Variants of a minibinder against kinesin light chain

The target is kinesin light chain from Agaricus bisporus var. burnettii.

Target sequence: MTSPAEGPPLRLLALDGGGIRGLSELLVLKEVMHQLMGVLSGLALVYSEQGQWKEAEALQMMVMEKRKRLLGDDHPHTLTSMGNLALTYWNLGQREEAEELEVMMEKRQQLSDDDYDC

Starting binder sequence: MVTSTLDIEFKDGELIGTITVVYEDEGDKEIKTIEMKGPYSDEGFERMVKSHVIEAFDMARKKGKEIKSMNVDLYINPKEGKMRLVTTLELEN

Modelled complex:
């Protein structure tokens, strides 16, 4: 028994030929989790646009925690997750939490700017 | 071909997952089902996805096949709190 989602699936990963050679389960897992967190981040934005801030917060915390573990504290996607959660905290009236995240972001973003000059 | 399906339901603060791995090549067919529970957290999510991936690869190895290609597709139904990951492995000798 299945209740398939509406619409076409989201392709998270597609590999063939040379891309599949030397592939490990760990690398697949890492990439799938990375892509999945992006999808959940998008869902959280939908919740926030609908004013469902508690639902957005739950997903955004999960996404931020996972990105920290996968990518590191200074990774652009991790910083984006911190920003999204900070905005949600502002809308929930949780100013201390929001400010704490913003301070951490500024610190990490300074390091990232040094690495990503264009 | 190996098709591994992970069905995840978000219910009452926890994740409930079912992995169904299907191998089929002409008259040779095998199905394996695994049920799991975990916390509604990144660790709980990762454990289910990890098992899903490992079980698909293990089925291919069990049959002595090499993986020619791989696709991972996501189906999500937020209203029902359900998610499905489908990993499809095309195989070769």

All structures and effects on binding described here are computed predictions, not laboratory measurements.

1. Q: How should the binder variant S41D, E46D rank against the baseline, the best design so far? A: Below it in predicted binding, so the starting design stays. On the binder's first helix, D46 still touches target M33 but loses the salt bridge to target K66, perhaps because aspartate is shorter. Loop position 41 only grazes target M62 either way.

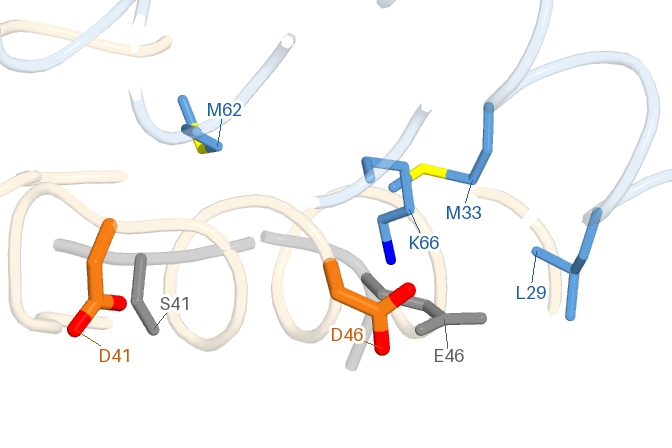
Binder replacements E46D and S41D near target M33, M62 and K66, with old side chains gray, new ones orange and target residues blue. Dashes in these pictures mark polar contacts in a single prediction; some don't hold up in repeat predictions, and the text doesn't count them.

2. Q: What are Y40I, E43W, F57M and V72W likely to do to binding? A: Likely diminish it greatly, and the baseline stands. The model cannot place this binder reliably, so its contacts are unknown. V72, on the binder's fourth strand, sits against target L12, L13 and V32, where tryptophan may not fit, though any of the replacements could contribute.

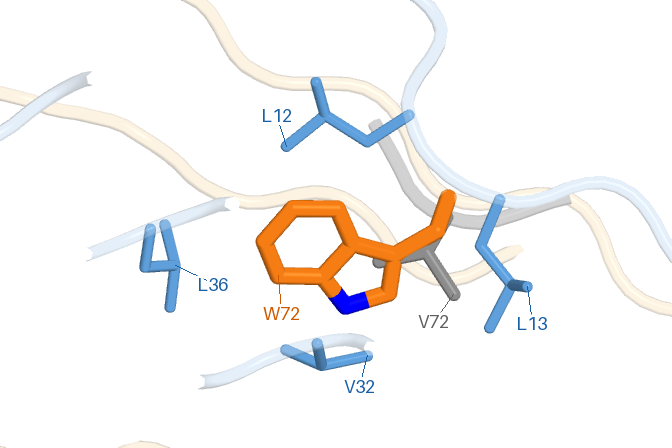
V72W with target L12, L13, V32 and L36.

3. Q: What happens to binding with V49A, I67V, M70L and Y75V? A: It is predicted to get much weaker, again without a trustworthy bound structure. The original residues contact target L29 and M33 (from V49), I20 (from I67 and M70) and P9 (from Y75). Trimming several hydrophobic contacts together may cost too much. None is kept.

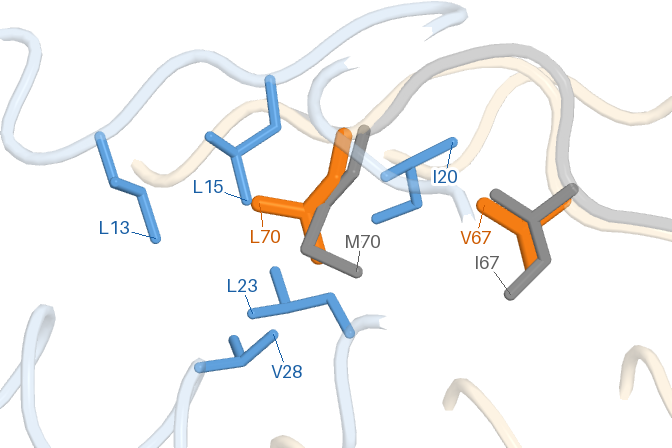
M70L and I67V with target L15, I20 and V28.

4. Q: Do D42E and G81K reduce binding? A: No, they are predicted to increase it, and both enter the baseline. On the helix, the longer E42 keeps the salt bridge to target R69, adds one to target K66 and reaches target M37, although binder E46 loses its own bridge to K66. On the fifth strand, K81 pairs with target E55, where glycine had no steady contact. Either replacement could explain the gain.

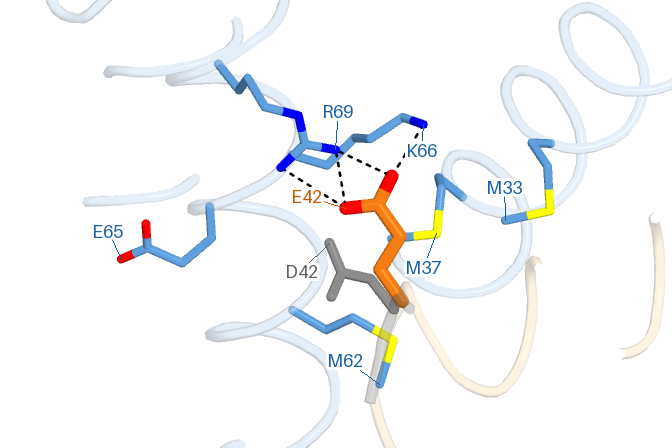
D42E with target M37, K66 and R69.

5. Q: Do Y40L and S41D affect how the binder binds? A: They seem to: predicted binding improves, and both are carried forward. L40 keeps the loop's contact with target A58 but gives up target L59 and M62, while D41 still only brushes M62. Elsewhere, binder F10 gains target L43 and Y47, and binder P78 gains Y47, so a smaller residue at 40 may let the binder settle differently.

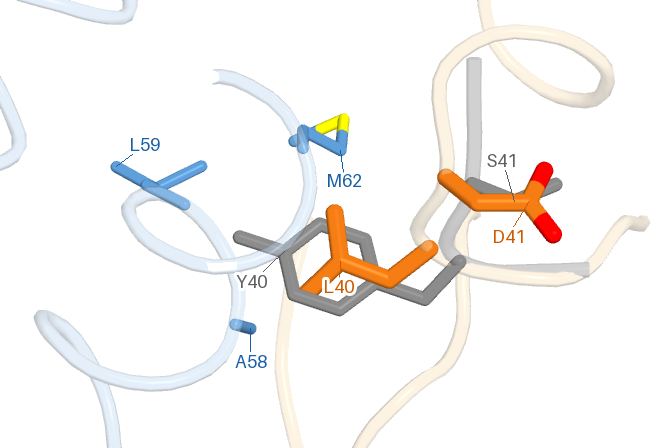
Y40L and S41D with target A58, L59 and M62.

6. Q: How should the K68E, Y75W variant rank? A: Level with the baseline in predicted binding, so it is not adopted. On the fourth strand, W75 keeps target P9, adds target A5 and hydrogen-bonds to the backbone of target G7, without evident benefit. Position 68 only skims target D16, G17 and I20 with either charge.

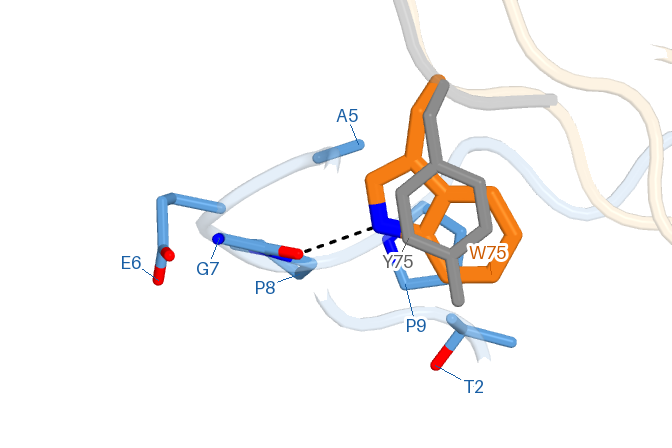
Y75W with target A5, G7 and P9.

7. Q: What are N71I and Y75W likely to do to binding? A: Likely nothing, leaving the baseline unchanged. I71 cannot make asparagine's hydrogen bond to target R11 but still lies against that residue, and W75 rests on target P9 as tyrosine does. The hydrogen bond appears dispensable.

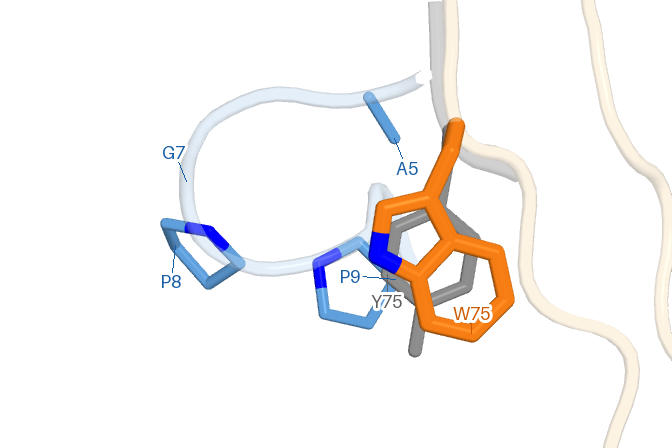
Y75W with target G7, P8 and P9.

8. Q: What happens if we go with D41S, E42D, K68E and K81N? A: Predicted binding gets weaker, and the baseline stays. D42 retains the salt bridges to target K66 and R69 but no longer reaches target M37. N81 trades the salt bridge with target E55 for a hydrogen bond to target Y47. These losses may outweigh E68's new backbone bond to target G17; position 41 stays marginal.

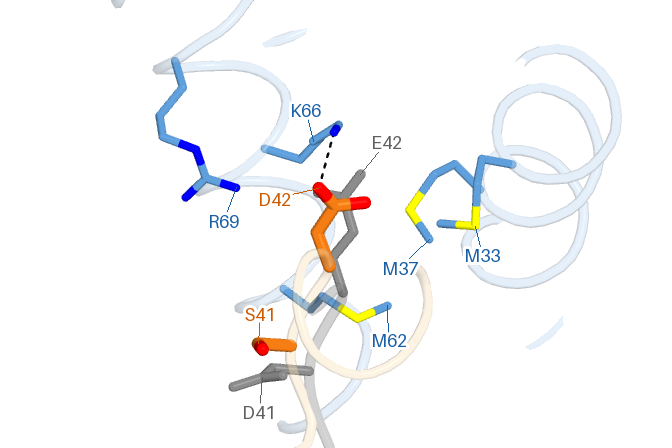
E42D and D41S with target M37, M62, K66 and R69.

9. Q: Do V49L, M70W, V72L and R84Q reduce binding? A: Yes, sharply in the prediction, and all are discarded. L49 and L72 keep their partners, W70 exchanges target I20 for L13 and L15, and Q84 loses a faint touch on target P4. The contacts do not explain so large a drop, though enlarging neighbouring hydrophobic residues may crowd the area around target V28 and V32.

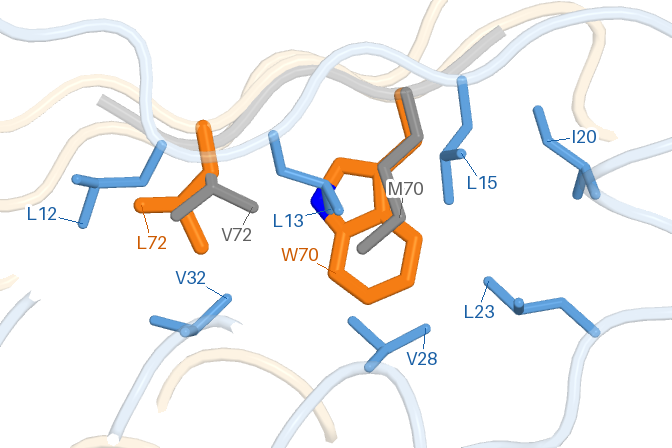
V72L and M70W with target L12, L13, L15, V28 and V32.

10. Q: Do F10L, F45L, K68A and E92R affect binding? A: They don't appear to in the model, and the baseline holds. Binder L10 loses target L43 and Y47, and helix residue L45 keeps target L36 but loses target L40 and M62. Positions 68 and 92 are peripheral. New contacts, binder L40 with target M62 and binder E46 with target K66, may compensate.

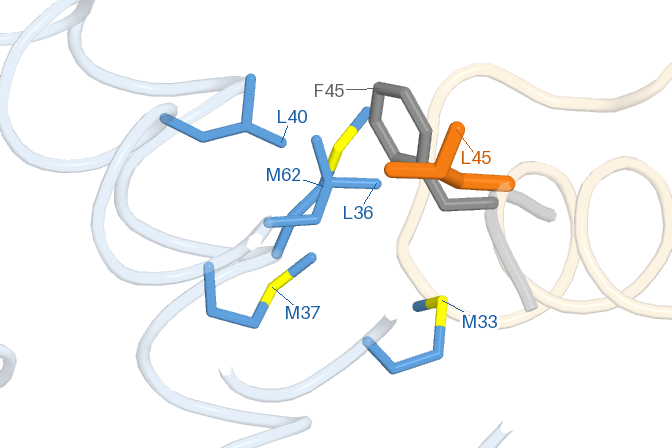
F45L with target L36, L40 and M62.

11. Q: How should the E26D, M70L variant rank? A: Level with the baseline in predicted binding, so neither is kept. Loop position 26 makes no lasting target contact. L70 preserves the backbone hydrogen bond to target L15 and the contact with target V28, while swapping target I20 for L13, apparently an even hydrophobic trade.

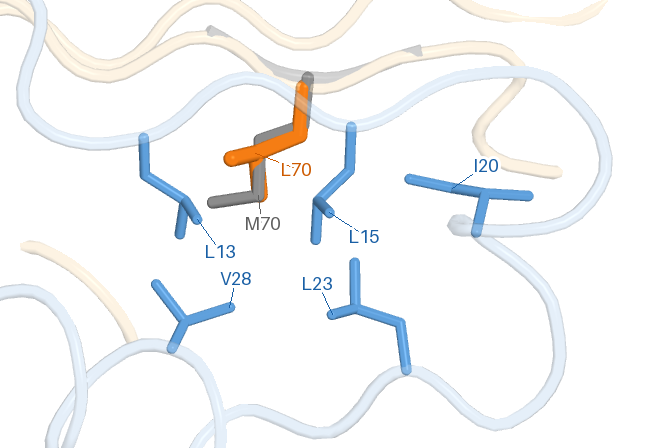
M70L with target L13, L15, I20 and V28.

12. Q: What are E42M, M70L, N71I and Y75W likely to do to binding? A: Likely enhance it, and this variant becomes the baseline. M42 gives up its salt bridges to lie against target M37, M62 and K66, and binder E46 pairs with K66 again. L70 meets target L13, I71 stays on target R11, and W75 bonds to target G7's backbone. Those strand replacements were neutral in earlier variants, hinting that methionine suits this largely nonpolar patch, but the combination may be what matters.

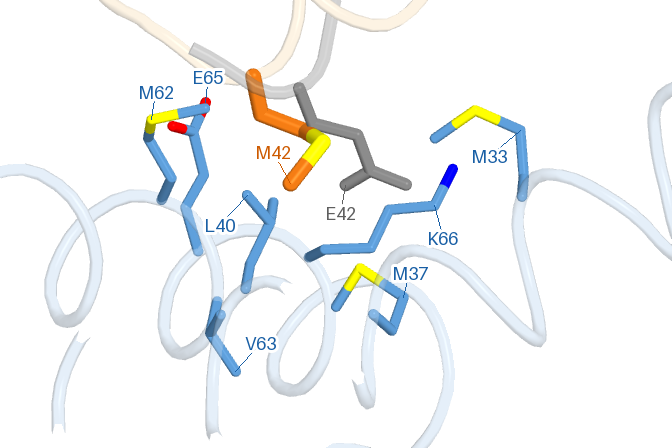
E42M with target M37, M62 and K66.

13. Q: What happens to binding with K68H and L74N? A: It is predicted to weaken, so the baseline remains. N74 hydrogen-bonds to target Q35 but loses leucine's packing with target L10 and L12 and its backbone bond to L10. A polar side chain probably suits this hydrophobic site poorly. H68, like lysine, hardly meets the target.

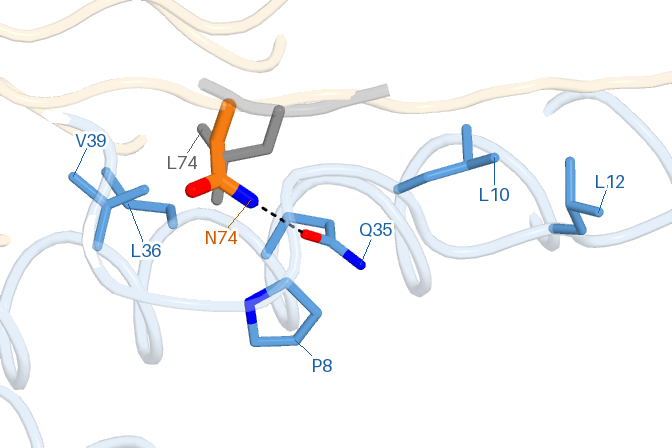
L74N with target L10, L12, Q35 and V39.

14. Q: Do E46P and R84S reduce binding? A: Yes, a large reduction is predicted, and both are dropped. P46 still touches target M33 but cannot pair with target K66, and proline may distort the helix. S84 loses arginine's hydrogen bond to the backbone of target T2 and its contact with target P4.

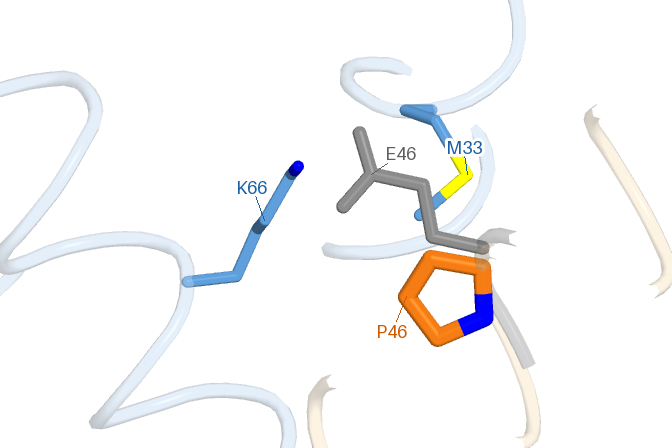
E46P with target M33 and K66.

15. Q: Do K82I and E92V affect binding? A: Not in the prediction, and the baseline is retained. Both lie on the fifth strand. I82 leans on target P4 as lysine does, and position 92 stays clear of the target, so neither charge seems needed.

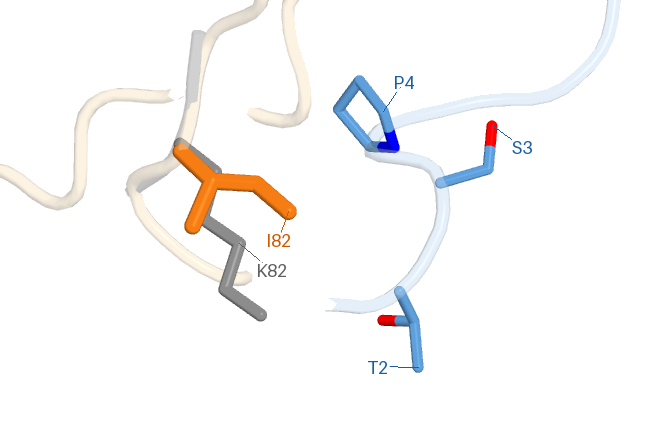
K82I with target T2, S3 and P4.

16. Q: How should the E46W, F57Y, R61H, D73M variant rank? A: Far below the baseline in predicted binding, so it is set aside. W46 spreads onto target L36, M37 and L40, and M73 adds target L10, yet salt bridges vanish: binder 46 to target K66, 61 to target E25, and 73 to target R11. Y57 bonds to target L23's backbone but leaves target V28. Added hydrophobic contact apparently fails to make up for these losses, and W46 may displace its neighbours.

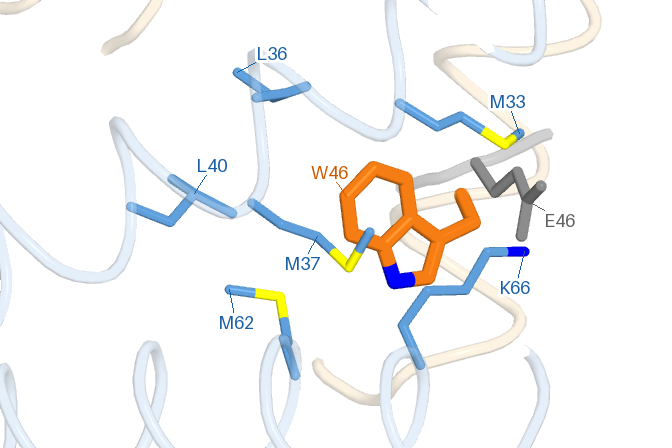
E46W with target M33, L36, M37, L40 and K66.

17. Q: What are K68E, L74A, P78M and E92R likely to do to binding? A: Likely diminish it, and none is adopted. A74 keeps its backbone bond, but no longer packs against target L10 or V39. Loop residue M78 loses proline's contacts with target Y47, touching target G42, L43 and V46, and binder K81 parts from target E55. Positions 68 and 92 remain peripheral, which points toward 74 or 78.

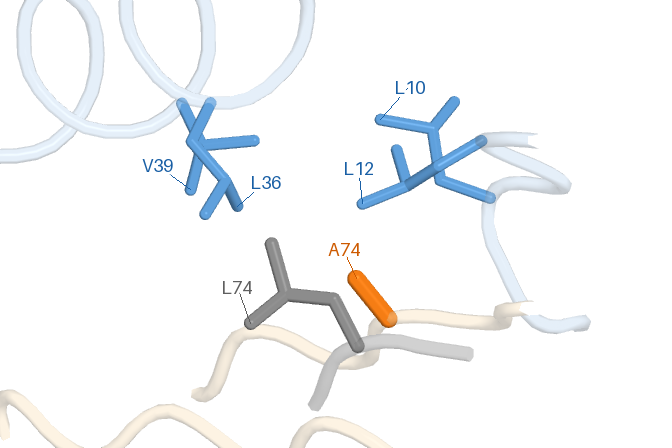
L74A with target L10, L12 and V39.

18. Q: What happens with F45Y, F57M, V72A and R84A? A: Predicted binding gets weaker, and the baseline stands. A72 retains its backbone bonds to target L12 and L13 but loses the packing against them and target V32. Y45 loses target M33 and M62, M57 trades target S24 and V28 for L23, and A84 releases target T2 and P4. The cost may be shared.

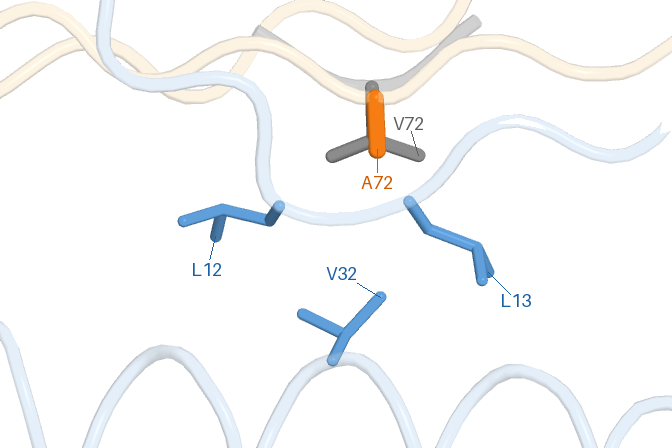
V72A with target L12, L13 and V32.

19. Q: Do W75H and K82L reduce binding? A: No, predicted binding holds, and the baseline is unchanged. H75 loses the hydrogen bond to target G7 but lies against target A5 and P9, while L82 slips off target P4. This edge of the interface seems tolerant.

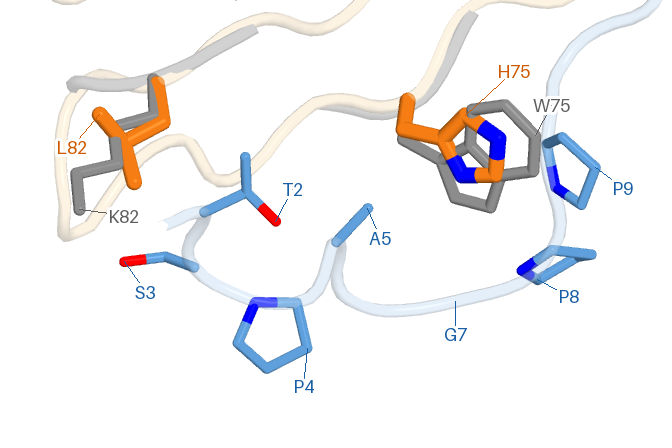
W75H and K82L with target P4, A5, G7 and P9.

The best design overall is variant 12, which carries Y40L, S41D, D42M, M70L, N71I, Y75W and G81K. It is predicted to bind far better than the start, with a confidently modelled interface.

Final binder sequence: MVTSTLDIEFKDGELIGTITVVYEDEGDKEIKTIEMKGPLDMEGFERMVKSHVIEAFDMARKKGKEIKSLIVDLWINPKEKKMRLVTTLELEN

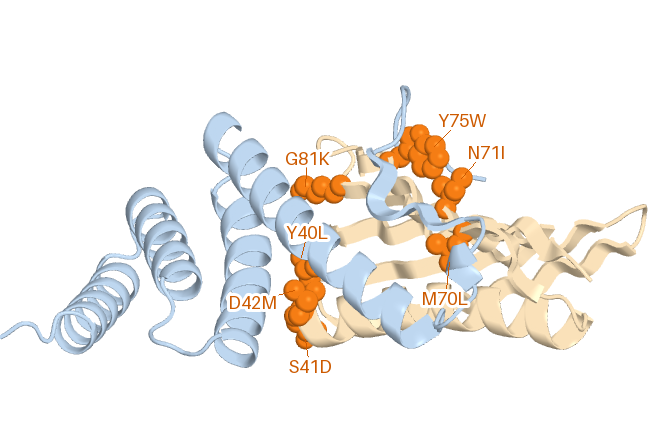
The final complex, with the target pale blue, the binder pale orange and side chains that differ from the start as orange spheres.

The predictions favor a binder strand that pairs its backbone with target L10 to L15 and presents moderately sized hydrophobic side chains: leucine or methionine at 70, valine at 72 and leucine at 74. Beside it, the preferred binder helix uses M42, F45, V49, V53 and F57 to cover the target surface from V28 to L40, along with target M62. Binder L40 and P78 extend the contact to target A58 and Y47.

Around this core, the favored design pairs charges: binder E46 with target K66, R61 with target E25, D73 with target R11 and K81 with target E55. Binder R84 holds the target's N-terminal stretch. Binder positions 71, 82 and 92 appear permissive, and 75 accepts tyrosine, tryptophan or histidine.

Since replacements always came in groups, individual effects remain inferences. Still, the predictions argue against enlarging or shrinking V72, making 74 small or polar, putting proline in the helix, and trading salt bridges for bulk.